A loop tyrosine is the landmark of this site on the ribosomal protein S18 acetylase RimI-like enzyme from Bacillales. The starting design, a 77-residue minibinder, laid its C-terminal tail against it.

Target sequence: MIRQAKHEDVEQIVKIAKKAIHVMNAEGSDQWNTDYPTRVHFSNDIDHQSLYVKEESGQLMGFIVVDQDIANTYQYVTWSFPDEEAGTFHRLAVDPYIRNKGVAKELIQFAETKCKEEGLKAMKVDTYELNTKTQRLFERLGYNYVGKSKEGSGKPYPFYFYEKLLNVE

Starting binder: SLSAAERAKMKEAIKEALRKMRRAFDEAIEELEELRKNPETLGLTKEEITELIRILEAMNSVVLKAEEAVTGNSPRH

The predicted pose of the binder on its target:
């Protein structure tokens, strides 16, 4: 079941995030670290009603933030749709130490359905160059690569940007 | 008359100080979450501990806003 996160969920969300950071850093990616994302980032997402969790039998399996808060770094590549017609998702993670097959796909498809039902035309997302598994996942889910940039990110490698049409028949 | 390099170093130092504050608030909250399991050890109720956590979360939010103002960044990735 995918549902809005509650403040009571924050302790479990932080635990999943720490596990995801550990695995990501062991695989060579520094997209996330001990300073981002942290408890306060998730609490703010809950206050804005933009954080969703996948729960099964009382266990949180992963989370995603879905909104229209498109980062300023998106200005450095060319998009097919303007930001006001697009949704985005970010701060996506799944618990790497439990059965999680298909959980990231389910969370992304939930985000796409939510944005489509709100009348948005496209989904705009990014991932870090060193997050090659995420790049492949986006491609398998029908996202189109539109460019890369490290401008304004504060990270040593570029981010890869992807766009997907939500209103394809 | 500070150079751009000197201003960047000062901003980096302020950013790091603010990040240290956020880590300290996170650590205090984690301690309080553990204590909430046995609150009577310190003569506090579960409700009192929950209120302390909310206060620390509010402080952490203000510190994050200050950090974002110094860096000009609000990461979303």
């Amino acid at each position: 079941m995918i549902r809005q996160a509650k403040h009571e969920d924050v302790e479990q969300i932080v635990k999943i995030a720490k596990k995801a950071i550990h695995v990501m850093n062991a695989e060579g990616s520094d997209q996330w670290n001990t300073d981002y994302p942290t408890r306060v980032h998730f609490s703010n997402d809950i206050d804005h009603q933009s954080l969703y969790v996948k729960e099964e039998s009382g266990q949180l399996m992963g989370f995603i933030v879905v909104d229209q808060d498109i980062a300023n770094t998106y200005q450095y590549v060319t998009w097919s749709f303007p930001d006001e017609e697009a949704g985005t998702f970010h701060r996506l993670a799944v618990d790497p130490y439990i059965r999680n097959k298909g959980v990231a796909k389910e969370l992304i498809q939930f985000a796409e359905t939510k944005c489509k039902e709100e009348g948005l035309k496209a989904m705009k997302v990014d991932t870090y160059e060193l997050n090659t598994k995420t790049q492949r996942l986006f491609e398998r889910l029908g996202y189109n690569y539109v460019g890369k940039s490290k401008e304004g990110s504060g990270k040593p490698y570029p981010f890869y940007f992807y766009e997907k049409l939500l209103n394809v028949e | 008359s500070l150079s751009a390099a000197e201003r960047a170093k000062m901003k980096e130092a302020i950013k790091e100080a603010l990040r240290k504050m956020r880590r300290a608030f996170d650590e205090a909250i984690e301690e309080l979450e553990e204590l909430r399991k046995n609150p009577e050890t310190l003569g506090l109720t579960k409700e009192e501990i929950t209120e302390l956590i909310r206060i620390l979360e509010a402080m952490n939010s203000v510190v994050l806003k200050a950090e974002e103002a110094v860096t000009g960044n609000s990461p979303r990735h």

That tyrosine is target Y36. The binder's tail residues P75, R76 and H77 sat around it, while helix 1 ran past target D35, R39 and K18, and helix 2 covered target V40 and H41. All structures and outcomes here were computed rather than measured, by comparing predicted interfaces. Each trial was judged against the baseline, the best design up to that point.

## Trial 1: L64V+N73Q

Predicted binding by the L64V+N73Q variant fell far behind that of the baseline. L64 on helix 2 had rested against target V40 and H41, while N73 in the tail only grazed target G152. The variant could not be placed reliably. Valine may have been too short to cover the patch, though the two replacements were not separated.

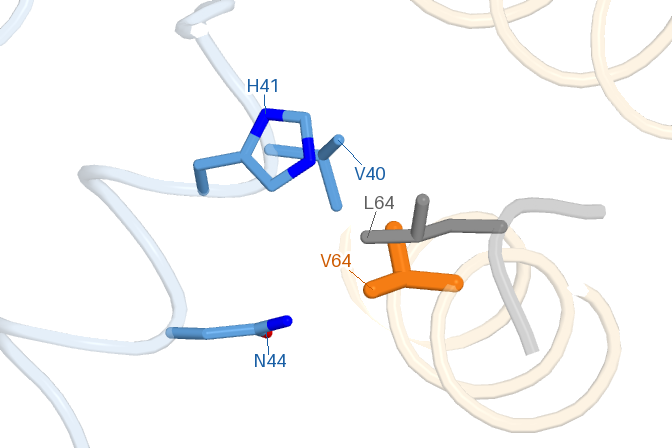
L64V beside target V40, H41 and N44, with the old side chain gray, the new one orange and target residues blue. In every panel, a dashed line is a polar contact in that particular model; the text follows the consensus of the predictions, so the two can differ.

## Trial 2: E30D+L64I

The prediction for E30D+L64I was a large setback. E30 on helix 1 had formed a salt bridge with target K18, and no dependable binding mode remained. Aspartate has less reach and isoleucine branches closer to the backbone than leucine, so either could have spoiled the fit.

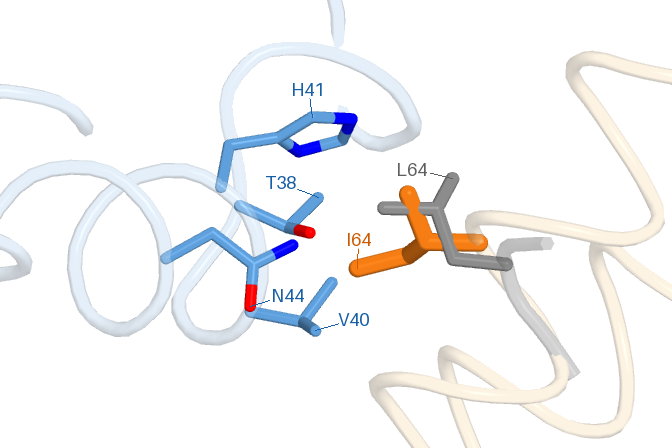
L64I overlaid on the earlier pose, near target T38, V40, H41 and N44.

## Trial 3: R22W+R76S

With R22W+R76S, the complex was expected to form far less readily. Binder R22 had hydrogen-bonded to target T38 and the D35 backbone. Binder R76 had paired with target D67 and D69 and hydrogen-bonded to H90. The variant's placement was uncertain, but serine offers neither the length nor the charge to serve that acidic patch.

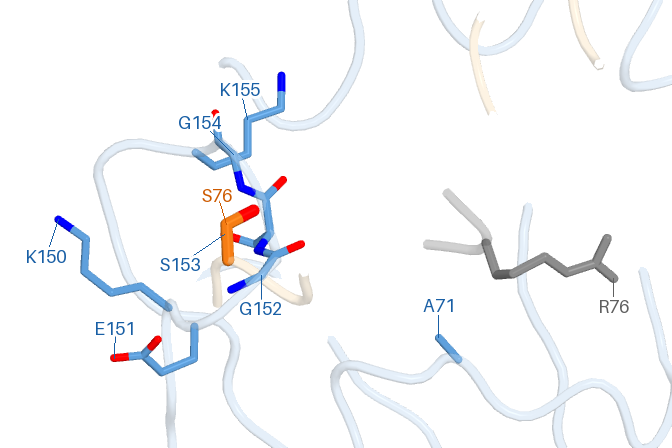
R76S overlaid on the earlier pose, with target A71 and K150 through K155.

## Trial 4: D26Y+S61Y+R76L

Modelled binding with D26Y+S61Y+R76L trailed the baseline by a wide margin. Binder D26 had only skimmed target T38 and R39, as S61 had V40 and N44. No convincing complex emerged, perhaps because the tyrosines crowded the helical face or because leucine removed the tail's positive charge at 76.

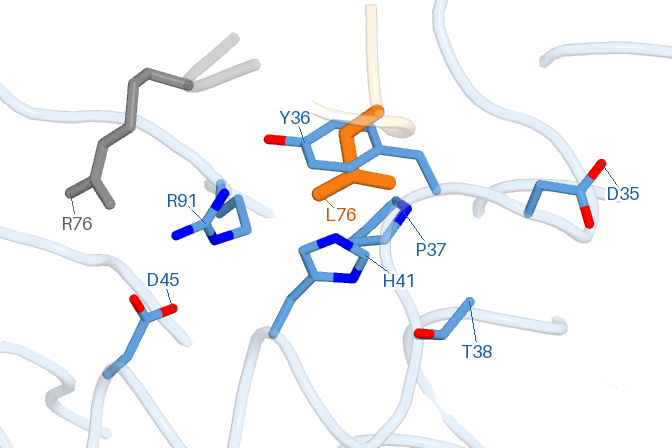
R76L overlaid on the earlier pose, with target residues including Y36, D45 and R91.

## Trial 5: E30I+H77R

E30I+H77R amounted to a major predicted setback. Binder H77 had nestled against target Q31 and F159, with backbone hydrogen bonds to W32 and Y36. Arginine may have suited that pocket poorly, and isoleucine could not pair with target K18. Without a trustworthy structure, the cause stayed open.

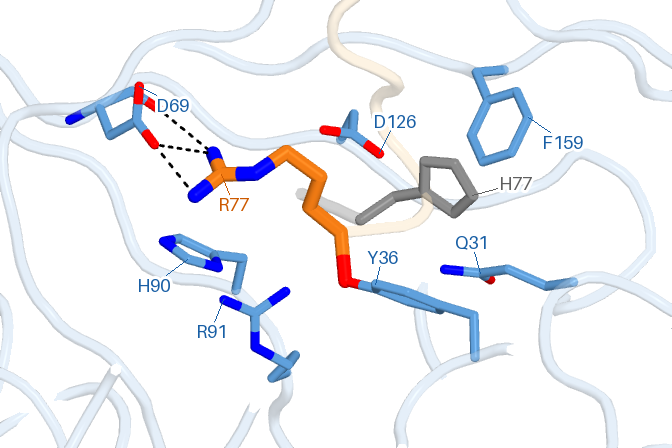
H77R among target residues including Q31, Y36, D126 and F159.

## Trial 6: R22Q+L64E

After R22Q+L64E, the complex was predicted to form much less readily. No well-defined arrangement was found. Glutamate put a charge where leucine had covered the nonpolar target V40, which was probably costly, and glutamine may have fallen short of R22's hydrogen-bond partners.

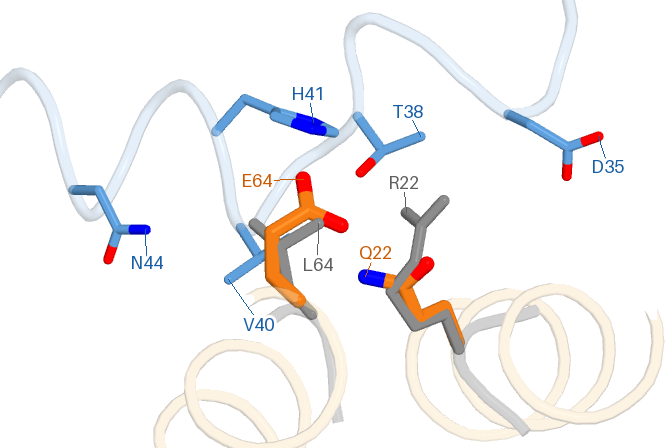
L64E and R22Q overlaid on the earlier pose, near target D35, T38, V40 and H41.

## Trial 7: L64A

Computed binding by the L64A variant lagged far behind the baseline. Trimming this side chain alone was enough to leave the binder without a reliable placement. Leucine's cover over target V40 and H41 therefore looked like a hydrophobic anchor, consistent with the valine, isoleucine and glutamate variants.

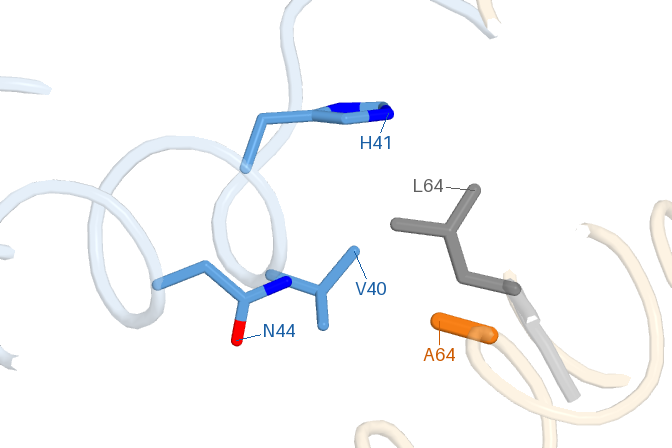
L64A beside target V40, H41 and N44.

## Trial 8: H77W

The prediction for H77W was an improvement. Tryptophan kept histidine's contacts, added a hydrogen bond to the target Q31 backbone, and spread against Y36, S153 and K155. The larger ring probably filled the pocket better, outweighing a lost salt bridge between binder E57 and target R39. H77W entered the baseline.

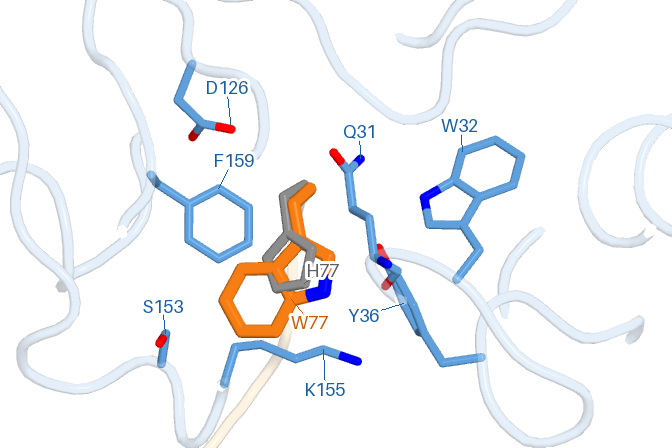
H77W among target residues including Q31, Y36, S153, K155 and F159.

## Trial 9: R23E+R76K

With R23E+R76K, the complex was expected to form less readily. On helix 1, R23's salt bridge to target D35 became a meeting of negative charges. Binder K76 still paired with target D69 but lost D67 and the side-chain hydrogen bond to H90, as lysine lacks arginine's broad, branched tip. Either loss could explain the result, which came despite binder E57 regaining target R39.

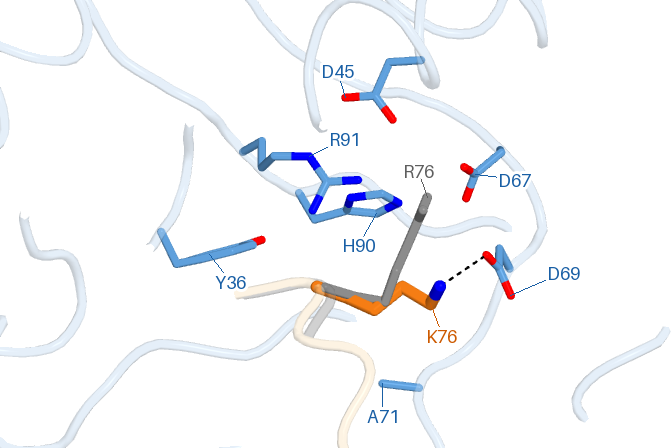
R76K with target residues including D67, D69, A71 and H90.

## Trial 10: R23K+P75W

Predicted binding by the R23K+P75W variant dropped far below the baseline. Binder P75 had leaned on target Y36, its backbone hydrogen-bonding to Y36 and R91. The variant had no credible docking position. Losing proline's rigidity may have unsettled the tail, although lysine might also have weakened the link to target D35.

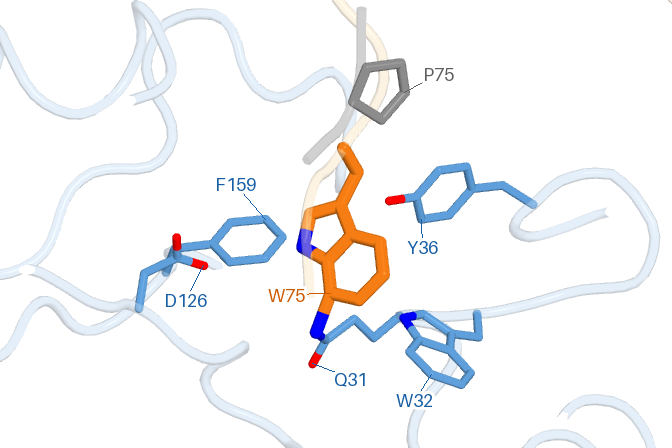
P75W with target Q31, W32, Y36, D126 and F159.

## Trial 11: E33D+W77Y

E33D+W77Y came out as a predicted improvement. D33 on helix 1 kept the salt bridge to target R39 and stayed close to the like-charged E11. Y77 retained most of the pocket contacts but gave up target S153 and the Q31 hydrogen bond, while binder E57 recovered its bridge to R39. These mixed changes did not clearly explain the gain. Both replacements were carried forward.

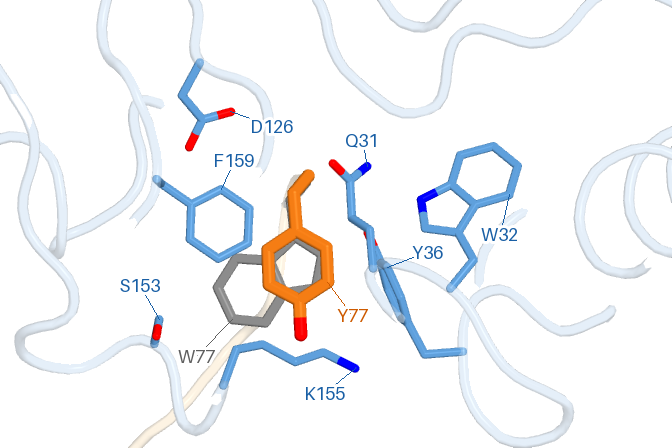
W77Y among target residues including Q31, Y36, K155 and F159.

## Trial 12: P75L

Given P75L, the complex was predicted to form far less readily. Leucine preserved proline's contacts with target Y36 and R91, and binder R76 even gained a backbone hydrogen bond to Y36, so the contacts did not account for the drop. Proline plausibly held the tail in shape before binding, which would also fit the tryptophan variant.

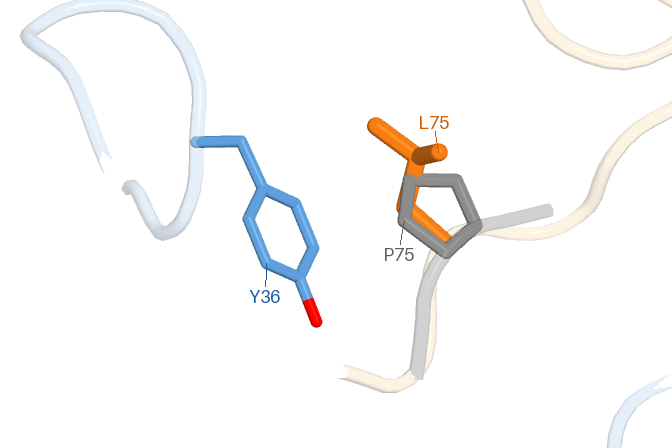
P75L beside target Y36.

## Trial 13: E57D+Y77F

Modelled binding with E57D+Y77F trailed that of the baseline. D57 on helix 2 still bridged to target R39, and F77 matched tyrosine's contacts, but binder R54 no longer lay against target H7. The shorter acid or the missing hydroxyl may have mattered, and neither was tested alone.

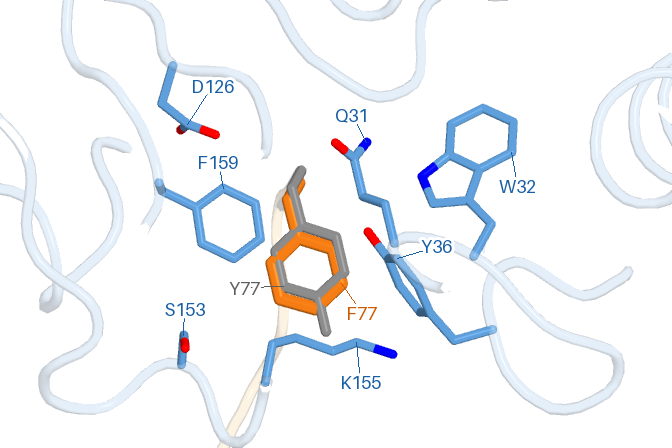
Y77F among target residues including Q31, Y36, D126 and F159.

## Trial 14: R22I+P75L+Y77H

The computed verdict on R22I+P75L+Y77H was a large setback. The binder shifted: I22 lost the hydrogen bonds to target D35 and T38, and L75 the one to R91. H77 reached target D126 but let go of Y36 and K155. New hydrogen bonds from binder D26 apparently did not compensate. P75L had been damaging alone, leaving the others' share unclear.

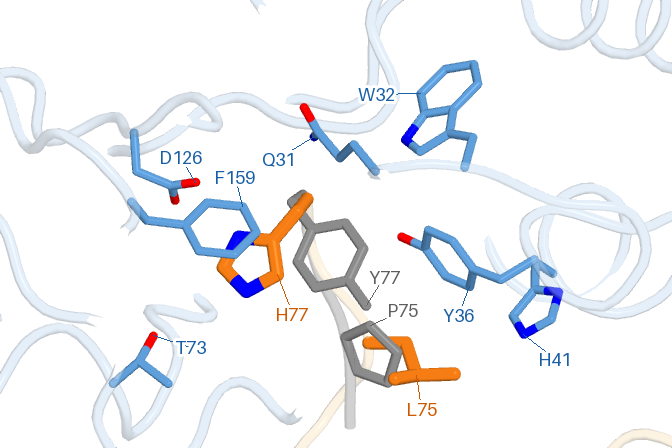
Y77H and P75L with target residues including Q31, Y36, D126 and F159.

## Trial 15: A4P+A8H+I29L

With A4P+A8H+I29L, all in helix 1, the complex was expected to form more readily. Positions 4 and 8 made no lasting target contact before or after, and L29 lay against target R39 as isoleucine had. Binder K37 gained a salt bridge to target E11, while R19 sat less snugly on target D35. A subtle helix adjustment was possible, but no single replacement could be credited. All three joined the baseline.

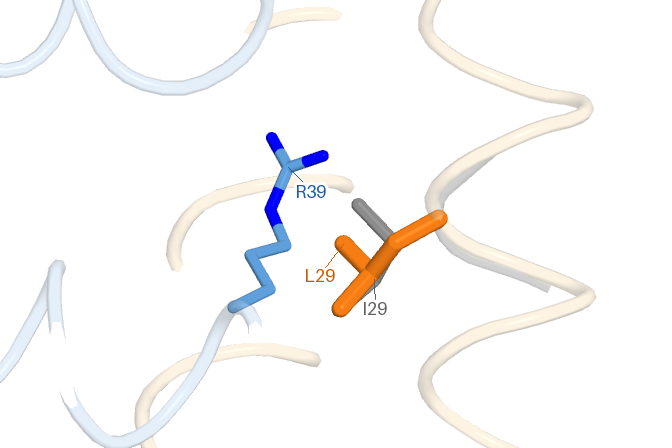
I29L beside target R39.

## Trial 16: L42Y+S74K

Predicted binding by the L42Y+S74K variant surpassed that of the baseline. Loop position 42 stayed off the interface, whereas K74 formed a salt bridge to target D69 where serine had had no steady partner. Binder R54 also paired with target D47, and binder R19 and E57 settled against target D35 and S43, respectively. Extra positive charge by the acidic patch was a plausible but unisolated cause. Both replacements were kept.

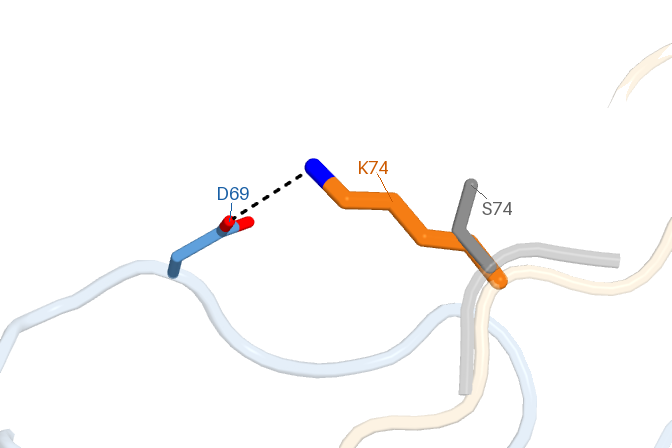
S74K beside target D69.

## Trial 17: L29I+Y77N

L29I+Y77N was a severe predicted setback. I29 still touched target R39. N77 kept the backbone hydrogen bonds and gained a hydrogen bond to target D126, but lost the ring's contacts with Q31, W32, Y36, K155 and F159. As in trial 14, a polar link to D126 seemed a poor trade for a filled pocket, though position 29 may have contributed.

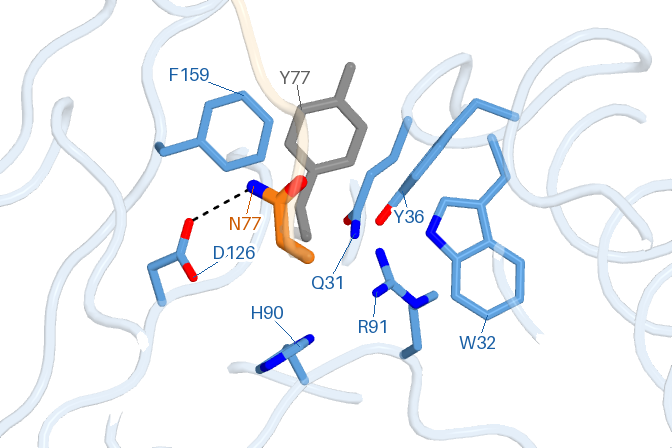
Y77N with target residues including W32, Y36, D126 and F159.

## Trial 18: R54A+E57K+N73Q

After R54A+E57K+N73Q, the complex was predicted to form less readily. A54 lost arginine's hold on target H7 and D47. K57 hydrogen-bonded to H7 but gave up target R39 and S43, and binder E30 lost its bridge to target K18. Q73, like asparagine, merely brushed the target's G152 to G154 loop. The missing salt bridges were the likeliest explanation, and the baseline stood.

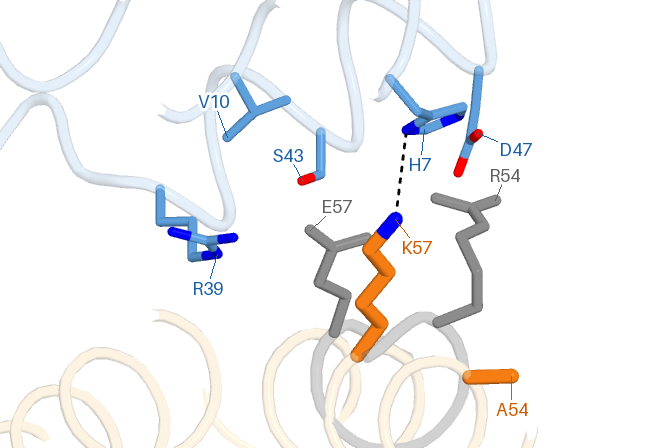
E57K and R54A with target H7, V10, R39, S43 and D47.

## The resulting design

The best design came from trial 16 and was predicted to bind far better than the start, with a confidently modelled interface. It carried A4P+A8H+I29L+E33D+L42Y+S74K+H77Y.

Final binder: SLSPAERHKMKEAIKEALRKMRRAFDEALEELDELRKNPETYGLTKEEITELIRILEAMNSVVLKAEEAVTGNKPRY

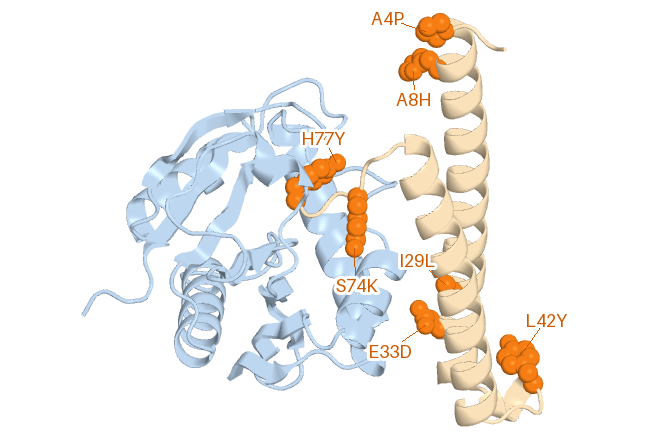
The final complex, with the target pale blue, the binder pale orange and side chains that differ from the start as orange spheres.

The predictions favored a binder anchored by its tail and by leucine at 64, over target V40 and H41. In the tail, they favored proline at 75 against target Y36, arginine at 76 for target D67, D69 and H90, and a large aromatic at 77 among target Q31, Y36 and F159. Tryptophan helped there on its own, and tyrosine featured in the best design, as did lysine at 74 near target D69.

Along the helices, where the evidence came from combined replacements, the predictions favored complementary polar side chains: arginines at 22 and 23 by target D35, arginine at 54 by D47, an acid at 30 for K18, and acids at 33 and 57 for R39. They most clearly disfavored shrinking L64 or replacing P75. Variants that removed R76, put a nonaromatic residue at 77 or reversed a paired charge also fared poorly.